The nanobody in this run covered a mostly helical face of a PqqD family protein from Actinomycetes, along with a neighbouring strand and loop. Acidic side chains lined part of that surface, next to a hydrophobic patch bordered by an arginine and a lysine.

Target sequence: MYSLSKAITWNDVDDGAVILVHGTGEYLHIDSATCYAVQRLVNGSTLSQLIDELSKRYQEVTPEQLYSDYEDVLRILVGKGILEELQ

Starting nanobody: QVQLVESGGGLVQAGGSLRLSCAASGSIFDVVKTGWYRQAPGKQRELVATINSEGTIDYADSVKGRFTISRDNAKNTVYLQMNSLKPEDTAVYYCRHLLLDLSPGGAYWGQGTQVTVSS

Folding the sequences together gives this model.
Amino acid sequence: MYSLSKAITWNDVDDGAVILVHGTGEYLHIDSATCYAVQRLVNGSTLSQLIDELSKRYQEVTPEQLYSDYEDVLRILVGKGILEELQ
Amino acid sequence: QVQLVESGGGLVQAGGSLRLSCAASGSIFDVVKTGWYRQAPGKQRELVATINSEGTIDYADSVKGRFTISRDNAKNTVYLQMNSLKPEDTAVYYCRHLLLDLSPGGAYWGQGTQVTVSS
């Protein structure tokens, strides 16, 4: 459902990744959990599958809220040109 | 490091109004979603209202029509206008910020502000 954009540079760091977006020159840090989520989705997992796993570890909010949170995160990453949504 | 501070709570008569504020200190970039949650004694914390970066708002059914969430990005402040308050609204209200550079499950939470609605 998603692929990494080819117009970025991805650098792993101790607590996640630092991403340079070539078109804007923006640097972003994302944490290890978001890196894991991106890896799962790029490798073919669905968001529903990812949330089923993550909701066992993240209990501060409901699974429905966690799903909505990740939808919003992914929308922003697509809008920033970090991810591409595959149809 | 971000710290969230809620204010505006207090004691109010049923039918009254309060406005909660959640001010963020520190550098805030790329806010994904902000929300208000509440927890009554002996109950689980529940969602009250959220507003995402696109302005999409979601309310719990129990507060629709009575509560309004809003955001002032220039002030890094989120508000909850609470009208027609009922004793059932008595709780500690927490604000939550989800930032892009943090895990959705690792969002920042405020320390809470008490709202008490007397009958």

Residues are numbered sequentially along each chain, not by an antibody scheme, and all mutations were in the binder. Every structure and outcome came from computational prediction, and nothing was measured at the bench. Each round was compared with the incumbent, the best design up to then.

Round 1 combined V32K in CDR1 with G105F in CDR3 and scored far below the starting design. V32 had rested against target D72, V73 and I76, while G105 only grazed target Y58 and E60. The variant could not be placed reliably. A charge on the hydrophobic patch or a bulky ring in place of glycine could have been responsible.

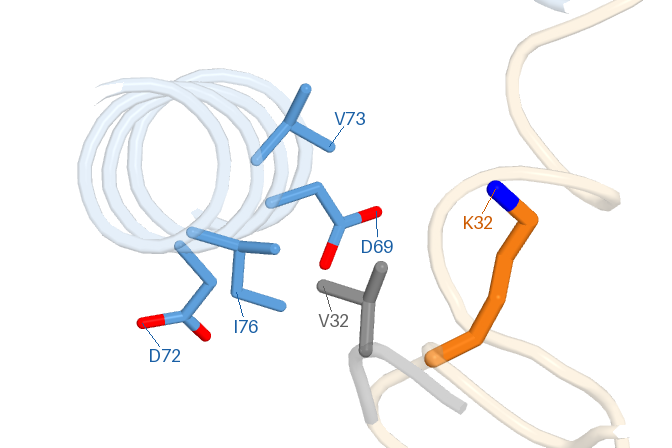
V32K overlaid on the earlier pose near target D69, D72, V73 and I76, with the old side chain gray, the new one orange and target residues blue. Here and below, any dashes link polar atoms that lie close in one sampled model; the text counts only contacts that most of the models share.

In round 2, D101F in CDR3 was predicted to weaken binding. The aspartate had skimmed target H29, I30 and D31, and the ring now leaned on I30. However, binder K33 lost its hydrogen bond to the backbone of target S68, and binder N52 lost its bond to target D72, so the local gain may have cost fit elsewhere.

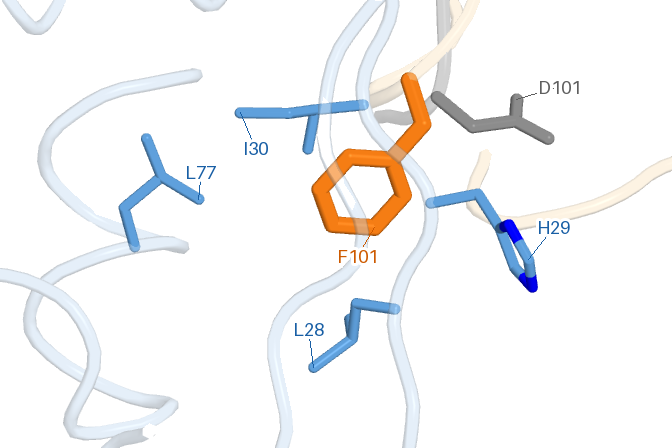
D101F beside target L28, H29, I30 and L77.

Round 3 brought D30E, S53K, E54D and S103N, and the result scored far below the incumbent. E30 kept the salt bridge to target K80, N103 kept the backbone hydrogen bond to target D31, and position 53 remained peripheral. The shorter D54 in CDR2 lost the salt bridge to target R75, one plausible cause, and binder V32 and K33 also lost contacts.

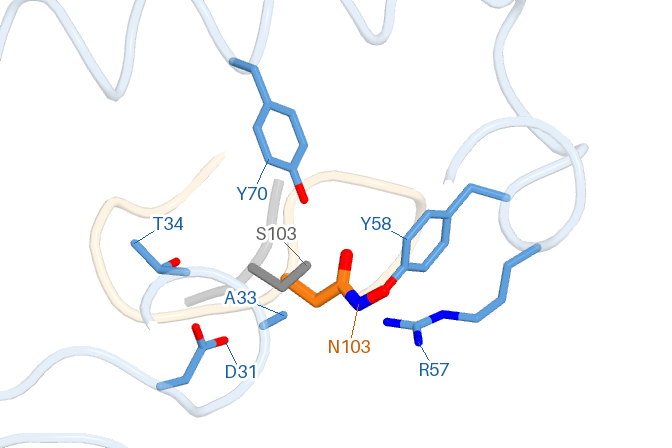
S103N near target D31, A33, T34 and Y58.

V31P, N52P, E54M and L102G, tested together in round 4, scored below the incumbent. P31 and P52 made no lasting contact, which removed the hydrogen bond from N52 to target D72. M54 lay against target R75, I76 and G79 but could not form a salt bridge. New hydrogen bonds, including one from the G102 backbone to target D31, apparently did not compensate.

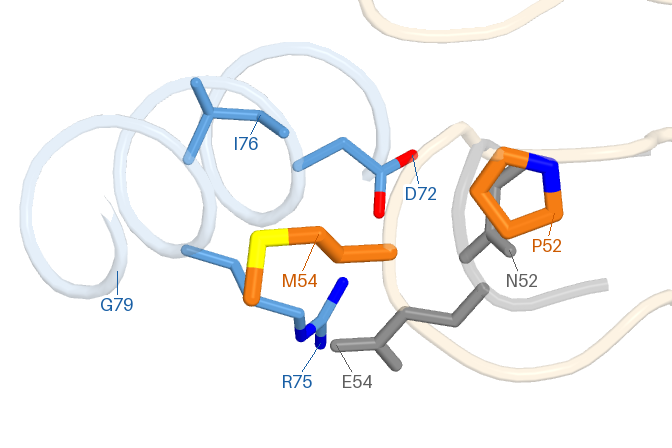
E54M and N52P with target D72, R75, I76 and G79.

Round 5 made the single CDR3 mutation L102S, which was predicted to strengthen binding and became the incumbent. Both side chains only brushed target D31 and T34, while binder P104 gained contact with target L66 and binder K33 lost one hydrogen bond. The contacts left the gain largely unexplained, though a small polar residue may suit this exposed spot.

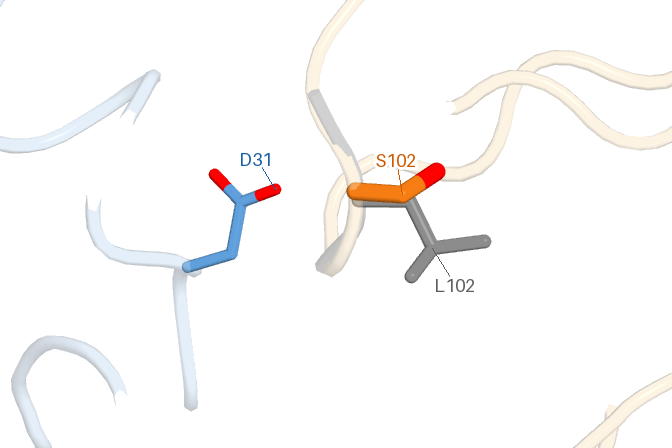
L102S next to target D31.

Round 6 paired L100I with D101E and scored above the incumbent, so both were carried forward. The isoleucine kept the leucine's contacts with target L28, I76 and L77 and traded K80 for V73, giving it a wholly hydrophobic set of partners. Position 101 exchanged a hydrogen bond to target H29 for one between its backbone and that of target D31. Either change could have helped.

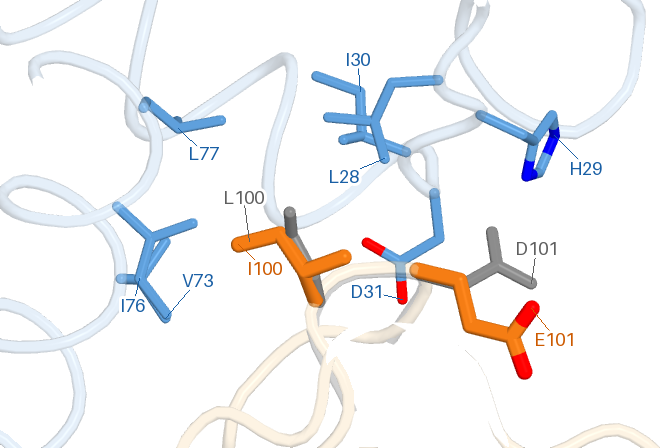
L100I and D101E among target L28, H29, D31, V73, I76 and L77.

S103G, alone in round 7, scored about level with the incumbent and was not kept. Glycine gave up the serine's hydrogen bonds to target D31 and its contact with target A33. Gains elsewhere, including binder P104 meeting target V73, may have offset the loss.

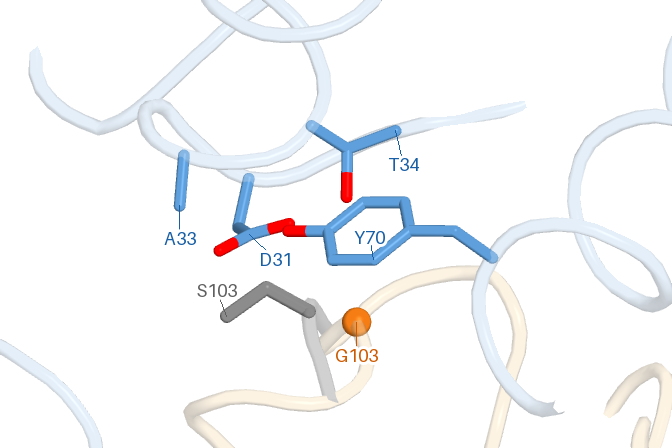
S103G near target D31, A33, T34 and Y70.

Round 8 introduced D58K in CDR2 and G105P in CDR3, and the pair was predicted to weaken binding. K58 formed a hydrogen bond to target S68 where the aspartate had made no lasting contact, and P105 settled against target Y58. These added contacts did not explain the decline.

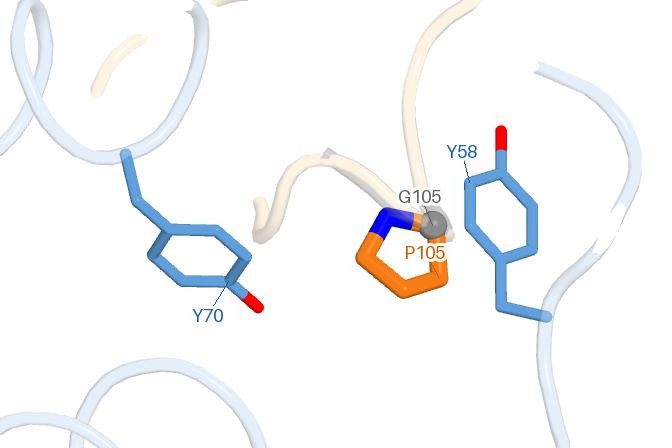
G105P beside target Y58 and Y70.

In round 9, F29S, T34V, S103G and G105P together scored above the incumbent and replaced it. The two CDR1 positions, 29 and 34, had no steady hold on the target before or after. G103 again gave up the bonds to target D31, but P105 now touched both target A33 and Y58. Binder P104 also reached target V73, and framework W109 gained target V61. A flexible glycine may have let the two prolines seat well, although indirect CDR1 effects could not be excluded.

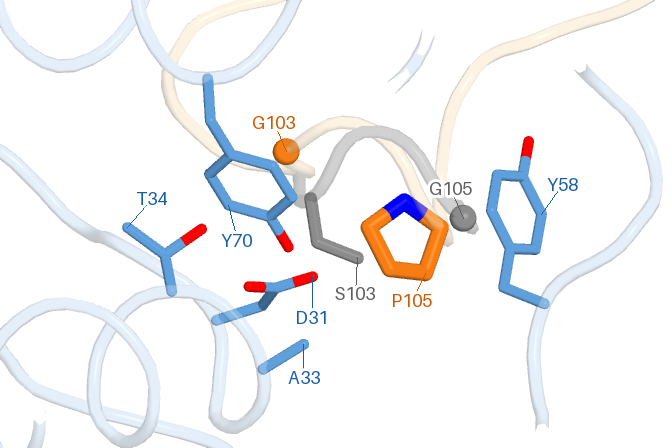
S103G and G105P with target D31, A33, T34, Y58 and Y70.

Round 10 tried K33R, L98I, I100A and P105A, which scored below the new incumbent. R33 preserved the salt bridges to target D69 and D72, and I98 still met D69. The alanines were the likelier cause, since A100 hardly reached the hydrophobic patch and A105 only skimmed target A33, Y58 and Y70.

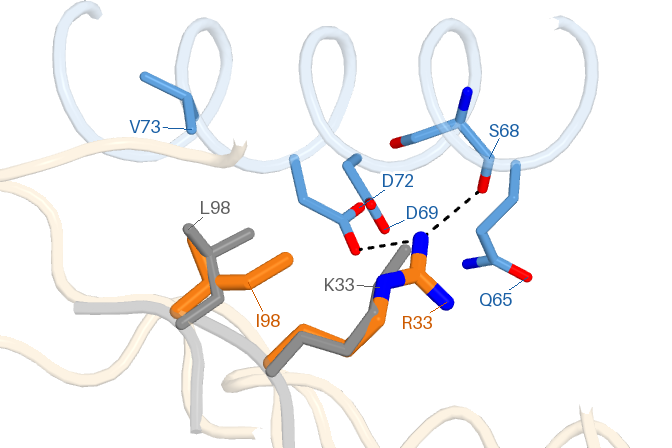
K33R and L98I near target S68, D69, D72 and V73.

The round 11 set, V32A, I100V, E101L and G103I, was predicted to weaken binding greatly. The smaller A32 and V100 lost target I76 and L28, respectively. L101 found target L28 and K80 but dropped the backbone pairing with D31, and I103 added little. Binder P104 also lost target D69 and V73, suggesting a displaced loop.

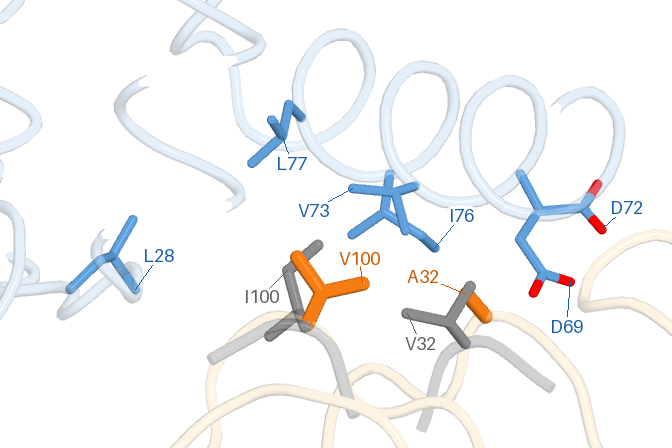
I100V and V32A with target L28, D72, V73, I76 and L77.

Round 12 changed one CDR3 residue, L98Y, and scored far below the incumbent. Tyrosine retained the contact with target D69 and added V73, but binder P104 lost V73 and binder W109 lost target V61. The larger ring probably crowded its neighbours out of place.

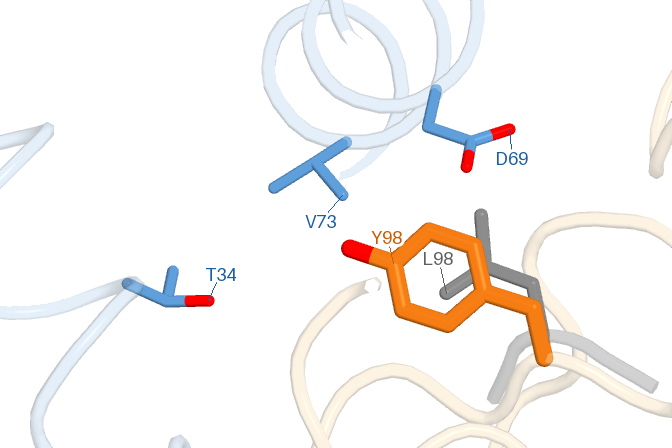
L98Y beside target T34, D69 and V73.

With R96S and L98Q, round 13 also landed far below the incumbent. Q98 still touched target D69, but S96 lost the arginine's salt bridge to that residue and its contact with target V61. Framework Y37, L47 and W109 each lost an interaction too. The missing charge was a likely contributor, though it was not tested alone.

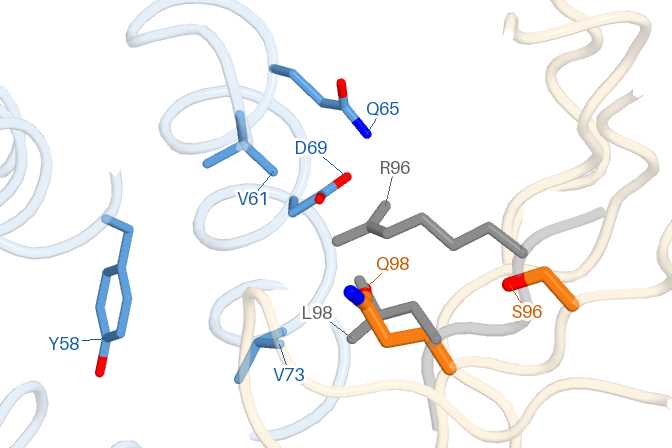
L98Q and R96S near target V61, Q65, D69 and V73.

Round 14 combined S53K, L98G, I100V and S102A, for a large predicted weakening of binding. No reliable pose emerged, so new contacts could not be read. Positions 53 and 102 had been marginal, making the loss of bulk at 98 and 100 the more natural suspect.

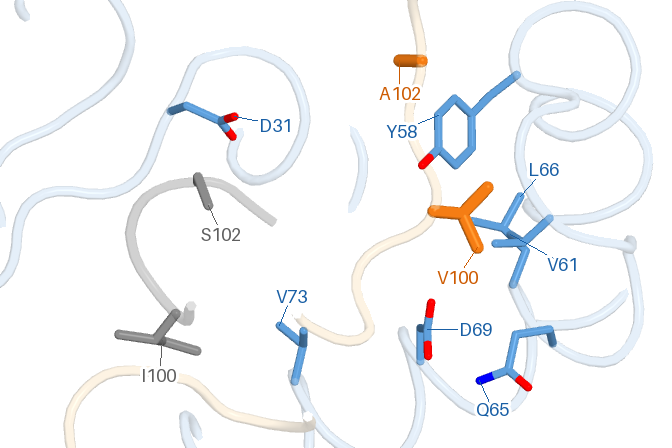
I100V and S102A overlaid on the earlier pose, with target D31, L66, D69 and V73.

E54A, I100L, E101S and G103S made up round 15 and scored below the incumbent. A54 lost the salt bridge to target R75, L100 shifted from target V73 back to K80, and S101 lost the backbone pairing with target D31. S103 recovered its hydrogen bonds to D31, evidently without making up the difference.

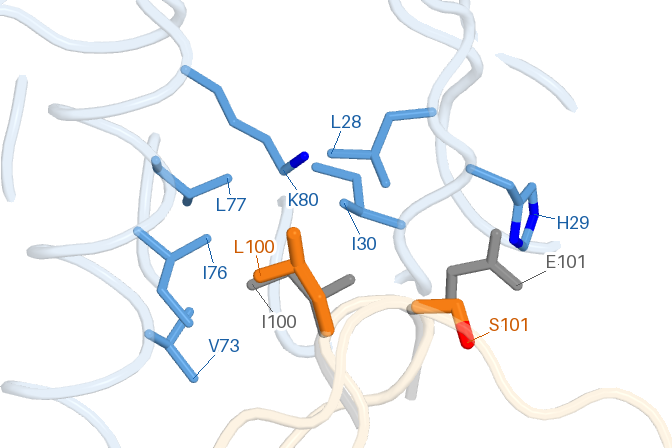
I100L and E101S among target L28, H29, V73, I76, L77 and K80.

Round 16 tested D30S, I100A, G103D and P104S, and scored far below the incumbent. The binder adopted a different pose, with S30 bonding to the backbone of target H29. A100 left the hydrophobic patch, D103 made no lasting contact, and S104 kept none of the proline's contacts with target L66, D69, Y70 and V73. Removing two hydrophobic anchors may have released the original pose.

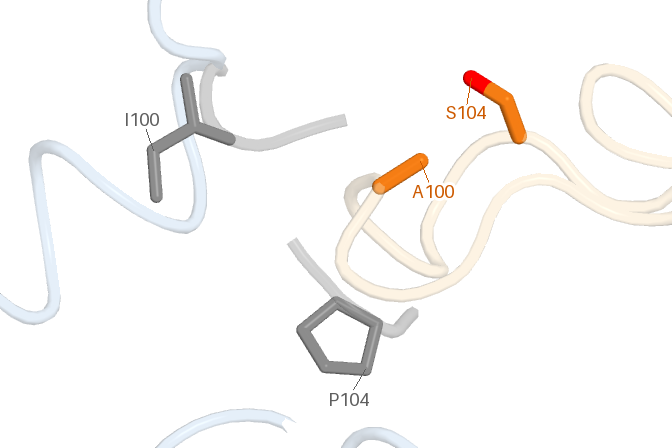
I100A and P104S with the old binder overlaid on the new pose and no target residue near enough to draw.

In round 17, S53T, I100L, G103P and P105L were predicted to weaken binding sharply. T53 stayed peripheral, L100 still covered the hydrophobic patch, and L105 kept target Y58 but lost A33. Binder E101 lost its backbone pairing, and binder P104 left target D69 and V73. The rigid P103, which hardly met the target, may have distorted the loop.

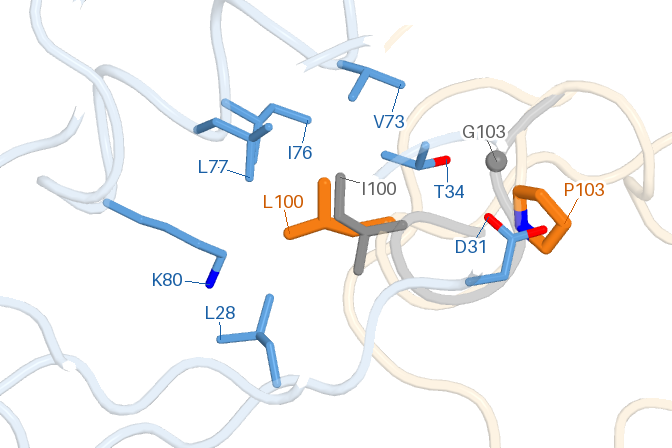
I100L and G103P near target L28, D31, V73, I76, L77 and K80.

Round 18 made the CDR1 mutation D30Y, which left predicted binding essentially unchanged and was not kept. The aspartate had bridged to target K80 while sitting close to the like charge of target E26. Tyrosine exchanged both effects for contact with target I76 and K80, while binder I100 lost I76, apparently an even trade.

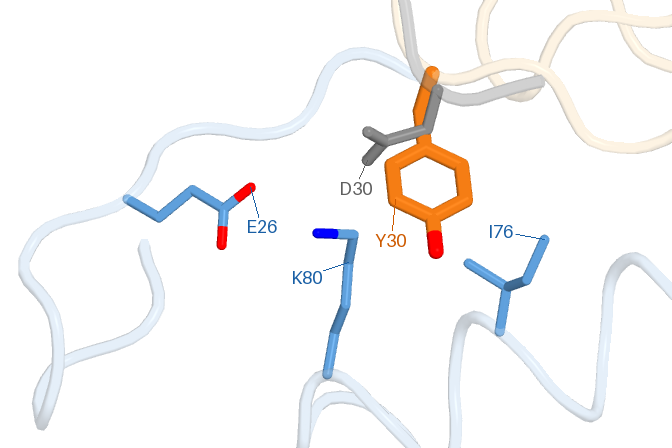
D30Y with target E26, I76 and K80.

The best design was therefore the one from round 9, carrying F29S, T34V, L100I, D101E, L102S, S103G and G105P. It scored far above the start and had a confidently predicted interface.

Final nanobody: QVQLVESGGGLVQAGGSLRLSCAASGSISDVVKVGWYRQAPGKQRELVATINSEGTIDYADSVKGRFTISRDNAKNTVYLQMNSLKPEDTAVYYCRHLLIESGPPGAYWGQGTQVTVSS

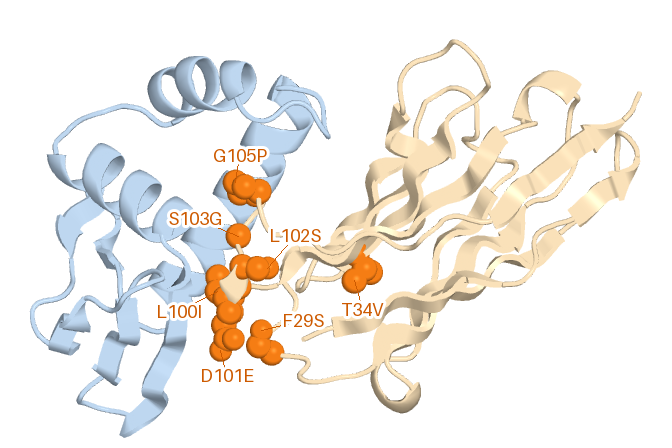
The final complex, with the target pale blue, the binder pale orange and the side chains that differ from the start as orange spheres.

Against this target, the predictions favored a well-filled hydrophobic centre edged by complementary charges, although most positions were changed only in combination. Binder V32 and I100 covered the patch formed by target L28, V73, I76 and L77, while binder P104 and P105 extended the contact to target L66, Y70, A33 and Y58. Positive side chains at binder 33 and 96 matched target D69 and D72, binder N52 hydrogen-bonded to D72, and binder E54 reached target R75. Framework Y37, L47 and W109 met the region around target E60, V61 and Q65.

Within CDR3, the preferred design had leucine at 98, glutamate at 101 with its backbone paired to target D31, and small residues at 102 and 103. Binder position 30 accepted either aspartate or tyrosine. The predictions argued most directly against aromatic rings at 98 and 101. With less certainty, they also disfavored shrinking 32, 100 or 104, putting bulk or proline at 103, and giving up the salt bridges at 54 and 96.